Nanobody design against a bacterial Immunity protein 35 domain-containing protein

The target is an Immunity protein 35 domain-containing protein from bacteria, possibly a single domain of it: MSDCEKQLRDMCKQYAKEARAGDMRFYPLNYGDEEDHYEAYSIRYIIDGSGKYLGAKLMIAGGGPNVWVDTFEGEIQGFWGSDKCSFPIYDYEYIDDYWEEMYKCLS

The starting nanobody, numbered sequentially along its chain, is: DVQLQASGGGSVQAGGSLRLSCVASQNVSSFTRLGWYRQVPGSQRERVALIKYDVTAYAGSVEGRFTISRDNAKNSIYLQMNNLKPEDSAVYYCRASDSNGYWGQGTQVTVSS

Predicted structure:
Amino acid sequence: MSDCEKQLRDMCKQYAKEARAGDMRFYPLNYGDEEDHYEAYSIRYIIDGSGKYLGAKLMIAGGGPNVWVDTFEGEIQGFWGSDKCSFPIYDYEYIDDYWEEMYKCLS
Amino acid sequence: DVQLQASGGGSVQAGGSLRLSCVASQNVSSFTRLGWYRQVPGSQRERVALIKYDVTAYAGSVEGRFTISRDNAKNSIYLQMNNLKPEDSAVYYCRASDSNGYWGQGTQVTVSS
């Protein structure tokens, strides 16, 4: 396992730990007033063929390693070059519910 | 509060089948998400199957072999497991959630070579 791959896995593991603890909150794109939120640099919705919300992918780290929260799979997903990893969140519903409401507000 | 009772585990030989059941103390139709997870000692729980609304999703390692379903009249969630492999041996937990998530107590599945 390369140093980069190990660093990616450790980083994603830490994010998953924070998300499991209920500590992961996100600023909206138009930045909010809450100091304890992770900032989402990119927000992508996962929808079915009829436009129904299934989940969201939220980029919480970018530039070098990219780290995403995937609320459909319920996991943290990390990418760095050809290296990748994922870690389950388990109690991800608070993230998923928030972004479902944000999706509904787009209309 | 919601109670989930998992059952249907057991020992089977590789290639065999089992059907897991999970009975909820409240109406399962009120949950946005219904799922099955599994855990080998010393490892993290992994999700093997999900129903979210009417959409199902499976872990790649079980896709094509496992089928999640529900019966709203019986307040039950099922996992049909076919073509079982030794690496499927684990404690299987059901989960139901809306804004809150609830876990069953688990049921052991053991697959012998």
């Amino acid at each position: 396992m390369s140093d980069c791959e190990k660093q990616l896995r450790d980083m994603c593991k830490q994010y998953a730990k924070e998300a499991r603890a209920g500590d992961m909150r996100f600023y909206p794109l138009n930045y909010g007033d809450e100091e304890d939120h992770y900032e989402a640099y990119s927000i992508r919705y996962i929808i079915d063929g009829s436009g129904k919300y299934l989940g969201a992918k939220l980029m919480i780290a970018g530039g070098g390693p990219n780290v995403w929260v995937d609320t459909f799979e319920g996991e943290i997903q990390g990418f760095w070059g050809s290296d990748k990893c994922s870690f389950p969140i388990y109690d991800y519903e608070y993230i998923d519910d928030y972004w479902e409401e944000m999706y509904k507000c787009l209309s | 509060d919601v109670q989930l009772q998992a059952s249907g585990g057991g020992s089977v030989q590789a290639g065999g089948s089992l059907r897991l059941s999970c009975v909820a103390s409240q109406n399962v139709s009120s949950f946005t998400r219904l799922g099955w997870y599994r855990q080998v000692p010393g490892s993290q729980r992994e999700r093997v199957a999900l129903i979210k609304y009417d959409v199902t999703a499976y872990a790649g390692s079980v896709e094509g072999r496992f089928t999640i379903s529900r019966d709203n009249a019986k307040n039950s969630i099922y996992l049909q497991m076919n073509n079982l492999k030794p690496e499927d041996s684990a404690v299987y937990y059901c989960r139901a959630s809306d804004s809150n998530g609830y876990w069953g107590q688990g049921t052991q599945v053991t697959v012998s070579s």

All structures and binding outcomes here are predictions, with no measured affinities behind them.

The first step combines R95Y and S97K in CDR3, and the binder is predicted to fall far short of the parent sequence, here the starting design. In the parent, binder Arg95 forms salt bridges with target Asp91 and Glu93, while binder Ser97 rests against Glu93 and hydrogen bonds to it. The variant cannot be placed reliably on the target. Tyrosine gives up the charge that suits these carboxylates, and lysine may be too long for the serine's place, but their effects cannot be separated.

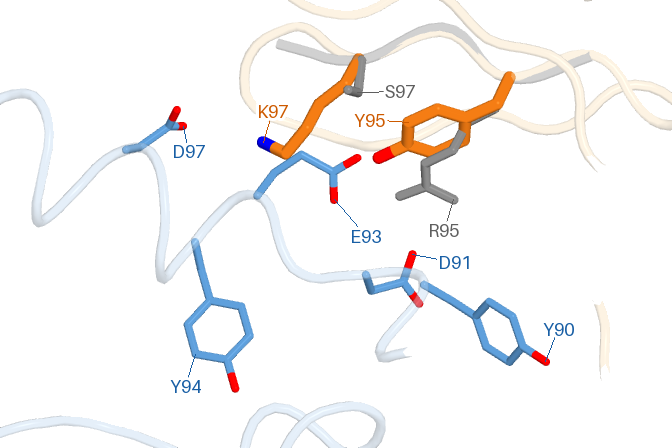
R95Y and S97K, laid onto the earlier design's pose near target Asp91, Glu93 and Asp97, with old side chains in gray, new ones in orange and target residues in blue. These views use one predicted model apiece and draw its polar contacts as dashes; some don't hold up in repeat predictions, and the text doesn't count them.

Modelling K52S in CDR2 suggests much poorer binding. Binder Lys52 lies along target Leu54, hydrogen bonds to its backbone and forms a salt bridge with target Asp96. With serine, no dependable pose emerges. The likely reason is that lysine supplies both a hydrocarbon stem for the leucine and a charged tip for the polar partners, and serine has neither.

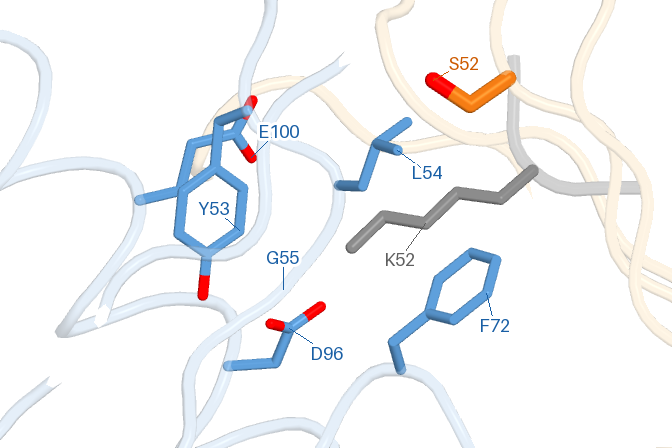
K52S beside target Leu54, Phe72 and Asp96.

The predicted effect of K52N on binding is strongly unfavorable, and the complex again fails to settle. Asparagine can donate hydrogen bonds, but it is neutral and shorter than lysine. Polarity alone therefore seems insufficient to link target Leu54 and Asp96.

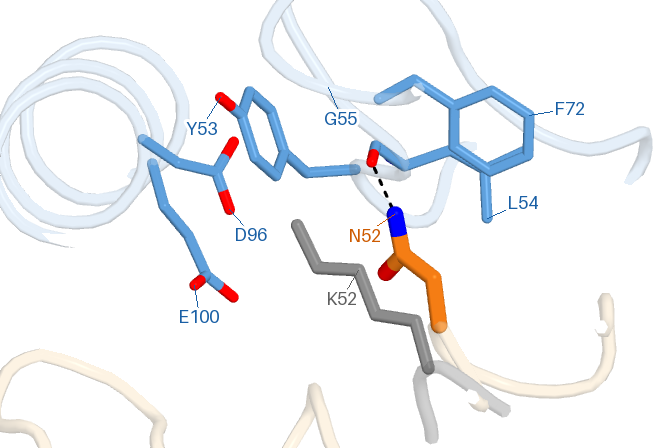
K52N beside target Leu54, Phe72 and Asp96.

With R33K in CDR1 and S99Y in CDR3, the binder is expected to perform far below the parent sequence. Binder Arg33 lies against Tyr92 and Glu93 on a target helix and pairs with Asp96 and Asp97, whereas binder Ser99 only grazes Glu93 and Asp97. The variant has no trustworthy pose. Lysine keeps the charge but loses arginine's broad, flat head, and tyrosine adds considerable bulk. Either could be responsible.

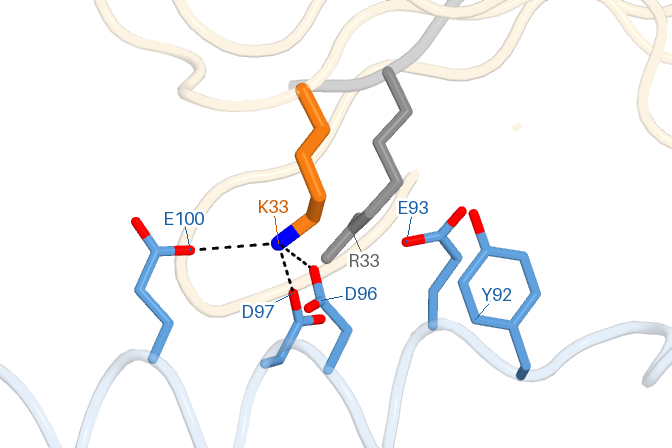
R33K beside target Tyr92, Glu93, Asp96 and Asp97.

Modelling Y53E in CDR2 suggests roughly unchanged binding. Binder Tyr53 contacts target Lys52 and Glu100 and hydrogen bonds to the latter. Glutamate keeps the contact with target Lys52 and adds a salt bridge to it, but brings a negative charge close to Glu100. Elsewhere, binder Gln44 loses its hydrogen bond to target Arg20. The gains and losses plausibly cancel, and the parent sequence is retained.

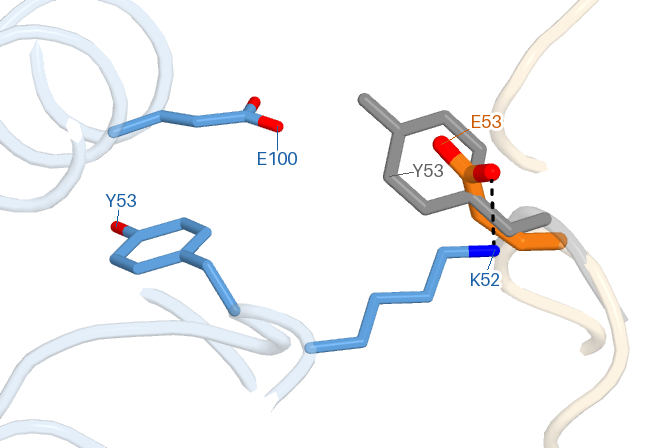
Y53E beside target Lys52, Tyr53 and Glu100.

For R33N together with S99H, the predicted effect on binding is favorable. Binder Asn33 only brushes target Tyr92, giving up the salt bridges to Asp96 and Asp97, and binder Arg47 loses its hydrogen bond to Tyr92. Binder His99, however, reaches target Asp97 and hydrogen bonds to it, where serine made only marginal contact. That new bond may contribute, though the contacts do not explain a net gain after such losses, and neither swap is tested alone. Both are carried forward into a new parent sequence.

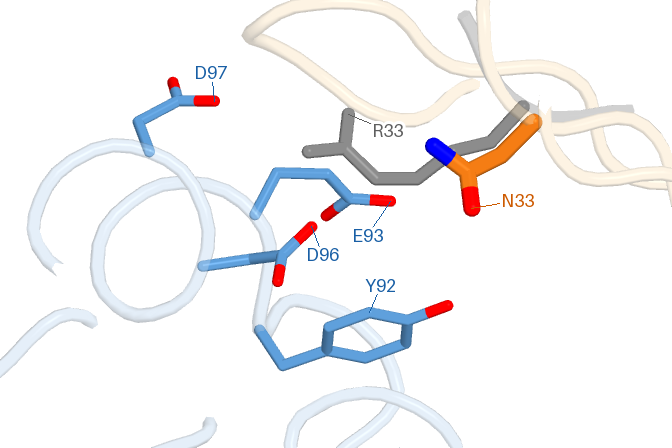
R33N beside target Tyr92, Glu93, Asp96 and Asp97.

With K52R and D54Y in CDR2, the binder is predicted to underperform the parent sequence by a wide margin. In this parent, binder Lys52 touches target Phe72 as well as holding Leu54 and Asp96, and binder Asp54 has no consistent partner. No reliable pose is found for the variant. Arginine preserves the charge, but its larger head may not fit where lysine does. The added tyrosine could also be at fault, so the case against arginine is weaker than that against serine or asparagine.

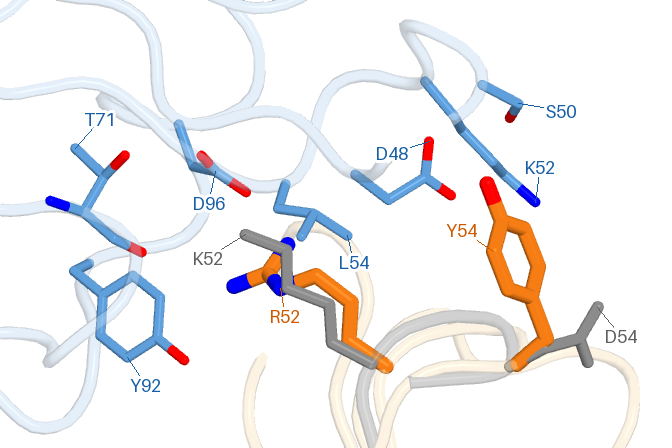
K52R and D54Y, laid onto the earlier design's pose near target Asp48, Lys52, Leu54 and Asp96.

Modelling S97T with G101S, both in CDR3, suggests much weaker binding. Binder Thr97 still touches target Glu93 but lacks the hydrogen bond that serine made. Binder Ser101 gains a hydrogen bond to target Asp91, which glycine scarcely reached. This exchange hardly accounts for so large a drop. Threonine's branch may misalign its hydroxyl, or the loop may depend on glycine's flexibility.

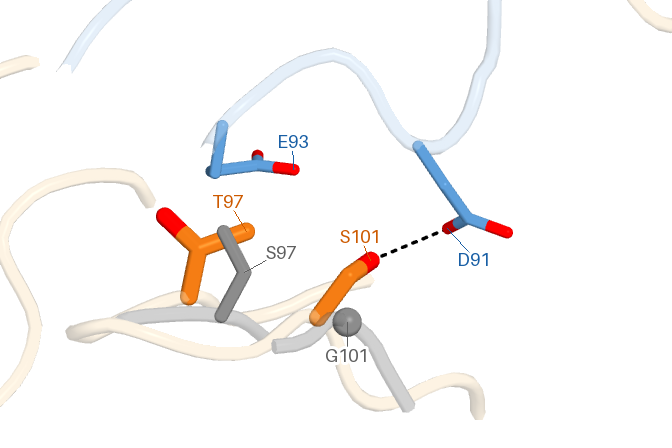
S97T and G101S beside target Asp91 and Glu93.

The computed effect of R95F with G101N on binding is strongly unfavorable. In the parent sequence, binder Arg95 hydrogen bonds to the backbone of target Tyr90 in addition to pairing with Asp91 and Glu93, and binder Gly101 sits just at the edge of those acids. The variant has no convincing placement. Phenylalanine can make neither the salt bridges nor the hydrogen bond, which is a plausible cause, but the loss of glycine may matter too.

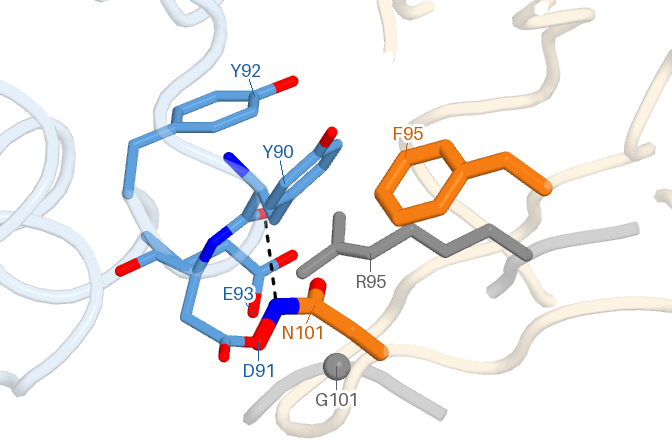
R95F and G101N beside target Tyr90, Asp91 and Glu93.

With N33R and D98I, the binder is predicted to outperform the parent sequence. Restored, binder Arg33 again lies against target Tyr92 and Glu93 and forms salt bridges with Asp96 and Asp97, now with His99 also present. Binder Ile98, like the aspartate before it, has only glancing contact with target Glu93 and Asp97, but the swap removes a negative charge near an acidic surface. Both changes make electrostatic sense, and their shares of the gain are unknown. The pair is kept in the new parent sequence.

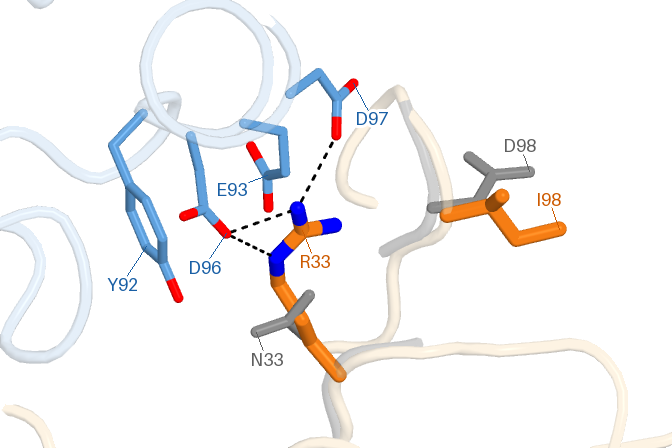
N33R and D98I beside target Tyr92, Glu93, Asp96 and Asp97.

Modelling S97R alone suggests far poorer binding. Binder Arg97 replaces serine's hydrogen bond to target Glu93 with salt bridges to Glu93 and Asp97. Elsewhere in the binder, Arg47 regains its bond to target Tyr92, Lys52 touches target Tyr53 and Val55 touches target Phe72. But binder Arg95 loses both its salt bridge to Asp91 and its bond to the Tyr90 backbone, and binder Arg33 comes away from Tyr92. The long side chain appears to disturb its neighbors, so an attractive local charge pair can cost more than it brings.

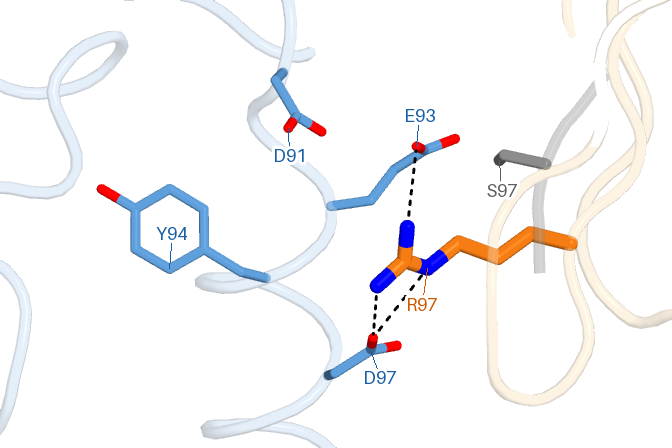
S97R beside target Asp91, Glu93 and Asp97.

The predicted effect of R33Y on binding is heavily unfavorable. Binder Tyr33 keeps contact with target Tyr92 but loses Glu93 and the salt bridges to Asp96 and Asp97. The binder's Tyr37, Tyr53 and Val55 pick up contacts with target Tyr90, Leu54 and Phe72, respectively. Meanwhile binder Arg47 loses its bond to the Phe72 backbone and its close packing with Glu73, and binder Lys52 no longer lies along Leu54. Since an earlier design tolerates Asn33, lost charge is probably not the whole explanation. The rigid ring may also shift the binder on the target.

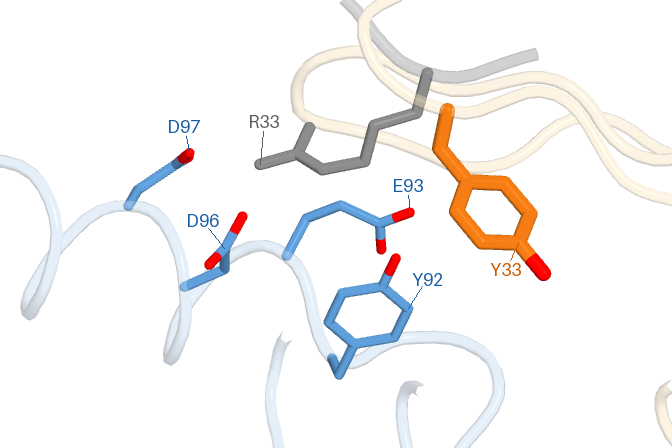
R33Y beside target Tyr92, Glu93, Asp96 and Asp97.

With L50F in CDR2, the binder is expected to do better than the parent sequence. Binder Leu50 rests against target Phe72, and phenylalanine keeps the same partner. An aromatic ring probably covers that hydrophobic side chain more fully than leucine can. Because the swap is made alone, the gain belongs to it, and Phe50 joins the parent sequence.

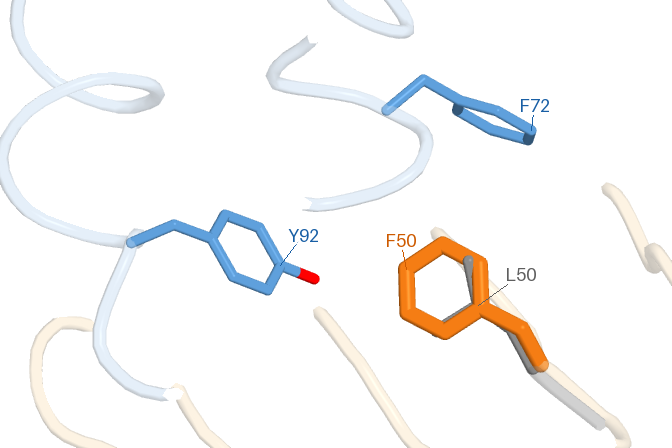
L50F beside target Phe72 and Tyr92.

Modelling Y53W suggests binding much like that of the parent sequence. Binder Trp53 keeps the contact with target Lys52 but loses tyrosine's hydrogen bond to Glu100, and binder Asp54 now sits near the like-charged target Asp48. With glutamate also tolerated earlier, position 53 appears permissive and its bond to Glu100 dispensable. Tyrosine stays.

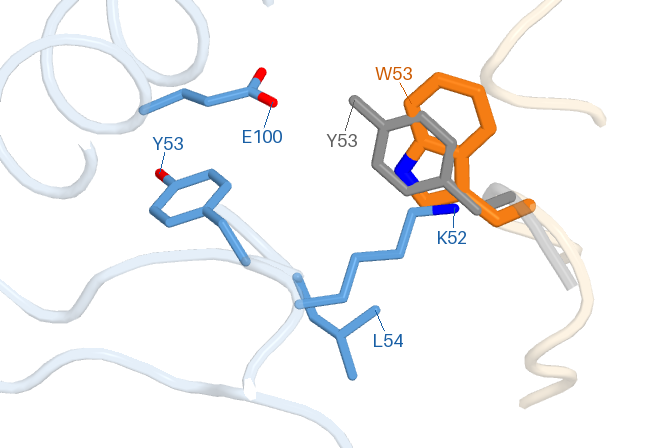
Y53W beside target Lys52, Leu54 and Glu100.

For F50L with G101E, the computed effect on binding is strongly unfavorable. Binder Phe50 had covered target Phe72 and binder Gly101 had only skimmed Glu93, and the variant cannot be positioned with any certainty. Returning to leucine undoes the recent gain, but the earlier Leu50 design forms a well-defined complex and differs from this one only at position 101. That points to Glu101, which may be repelled by target Asp91 and Glu93 or may strain a loop that needs glycine.

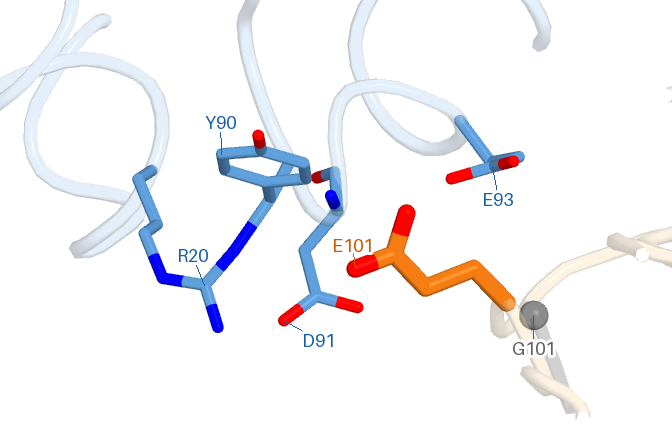
G101E beside target Tyr90, Asp91 and Glu93.

With V55Y and G101D, the binder is predicted to fall well below the parent sequence, by a large margin. Binder Val55 makes a compact hydrophobic contact with target Leu54, and binder Gly101 lies at the fringe of Glu93. The variant yields no stable placement. Tyrosine may crowd the leucine, and aspartate again puts an acid near an acid. The two effects are not separable, and neither swap is kept.

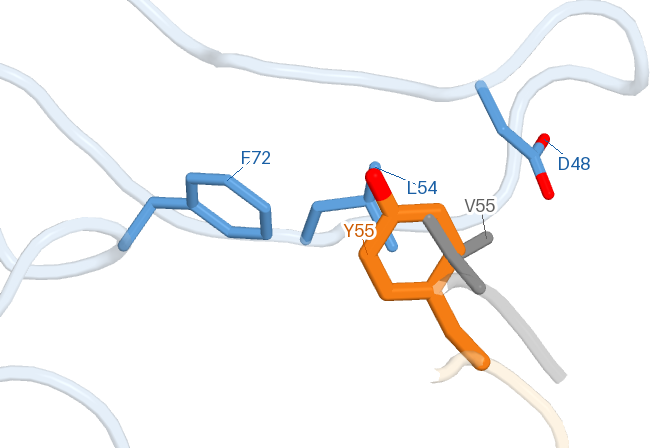
V55Y beside target Asp48, Leu54 and Phe72.

The best design overall carries L50F, D98I and S99H, with Arg33 back as it began. It has a confidently modelled interface and is predicted to bind far better than the starting nanobody. Its sequence is: DVQLQASGGGSVQAGGSLRLSCVASQNVSSFTRLGWYRQVPGSQRERVAFIKYDVTAYAGSVEGRFTISRDNAKNSIYLQMNNLKPEDSAVYYCRASIHNGYWGQGTQVTVSS

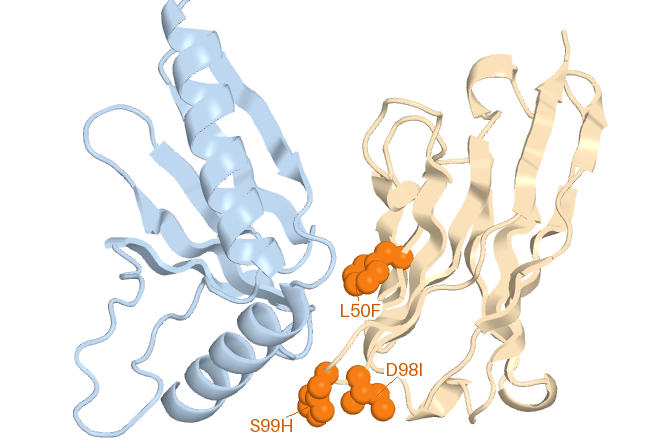
The final complex, with the target in pale blue, the binder in pale orange and the side chains that differ from the start as orange spheres.

The predictions favor a binder that meets the target's acidic stretch of Asp91, Glu93, Asp96 and Asp97 with precisely placed basic and hydrogen-bonding groups. Binder Lys52, linking target Leu54 and Asp96, is the best-supported requirement. Arg95 serves Asp91, Glu93 and the Tyr90 backbone, although its replacements are only tested in pairs. Position 97 does best as a small serine bonded to Glu93. The best design also has Arg33 and His99 facing the acidic helix and a neutral Ile98 beside it, though asparagine at 33 is workable alongside His99.

On the hydrophobic side, the predictions favor an aromatic Phe50 against target Phe72, with Ala57 on the same ring and Val55 on Leu54. The binder's framework also contributes, though no step varies it: Gln44 meets target Arg20 and Pro88, Arg45 and Trp103 meet Tyr90, and Arg47 holds Glu73 and the Phe72 backbone. Position 53 accepts quite different side chains without predicted gain. The changes to avoid are short neutral residues at 52, tyrosine at 33, arginine at 97 and probably aromatics at 95. Gly101 is best left alone, since every variant replacing it, always alongside another swap, is predicted to bind far worse.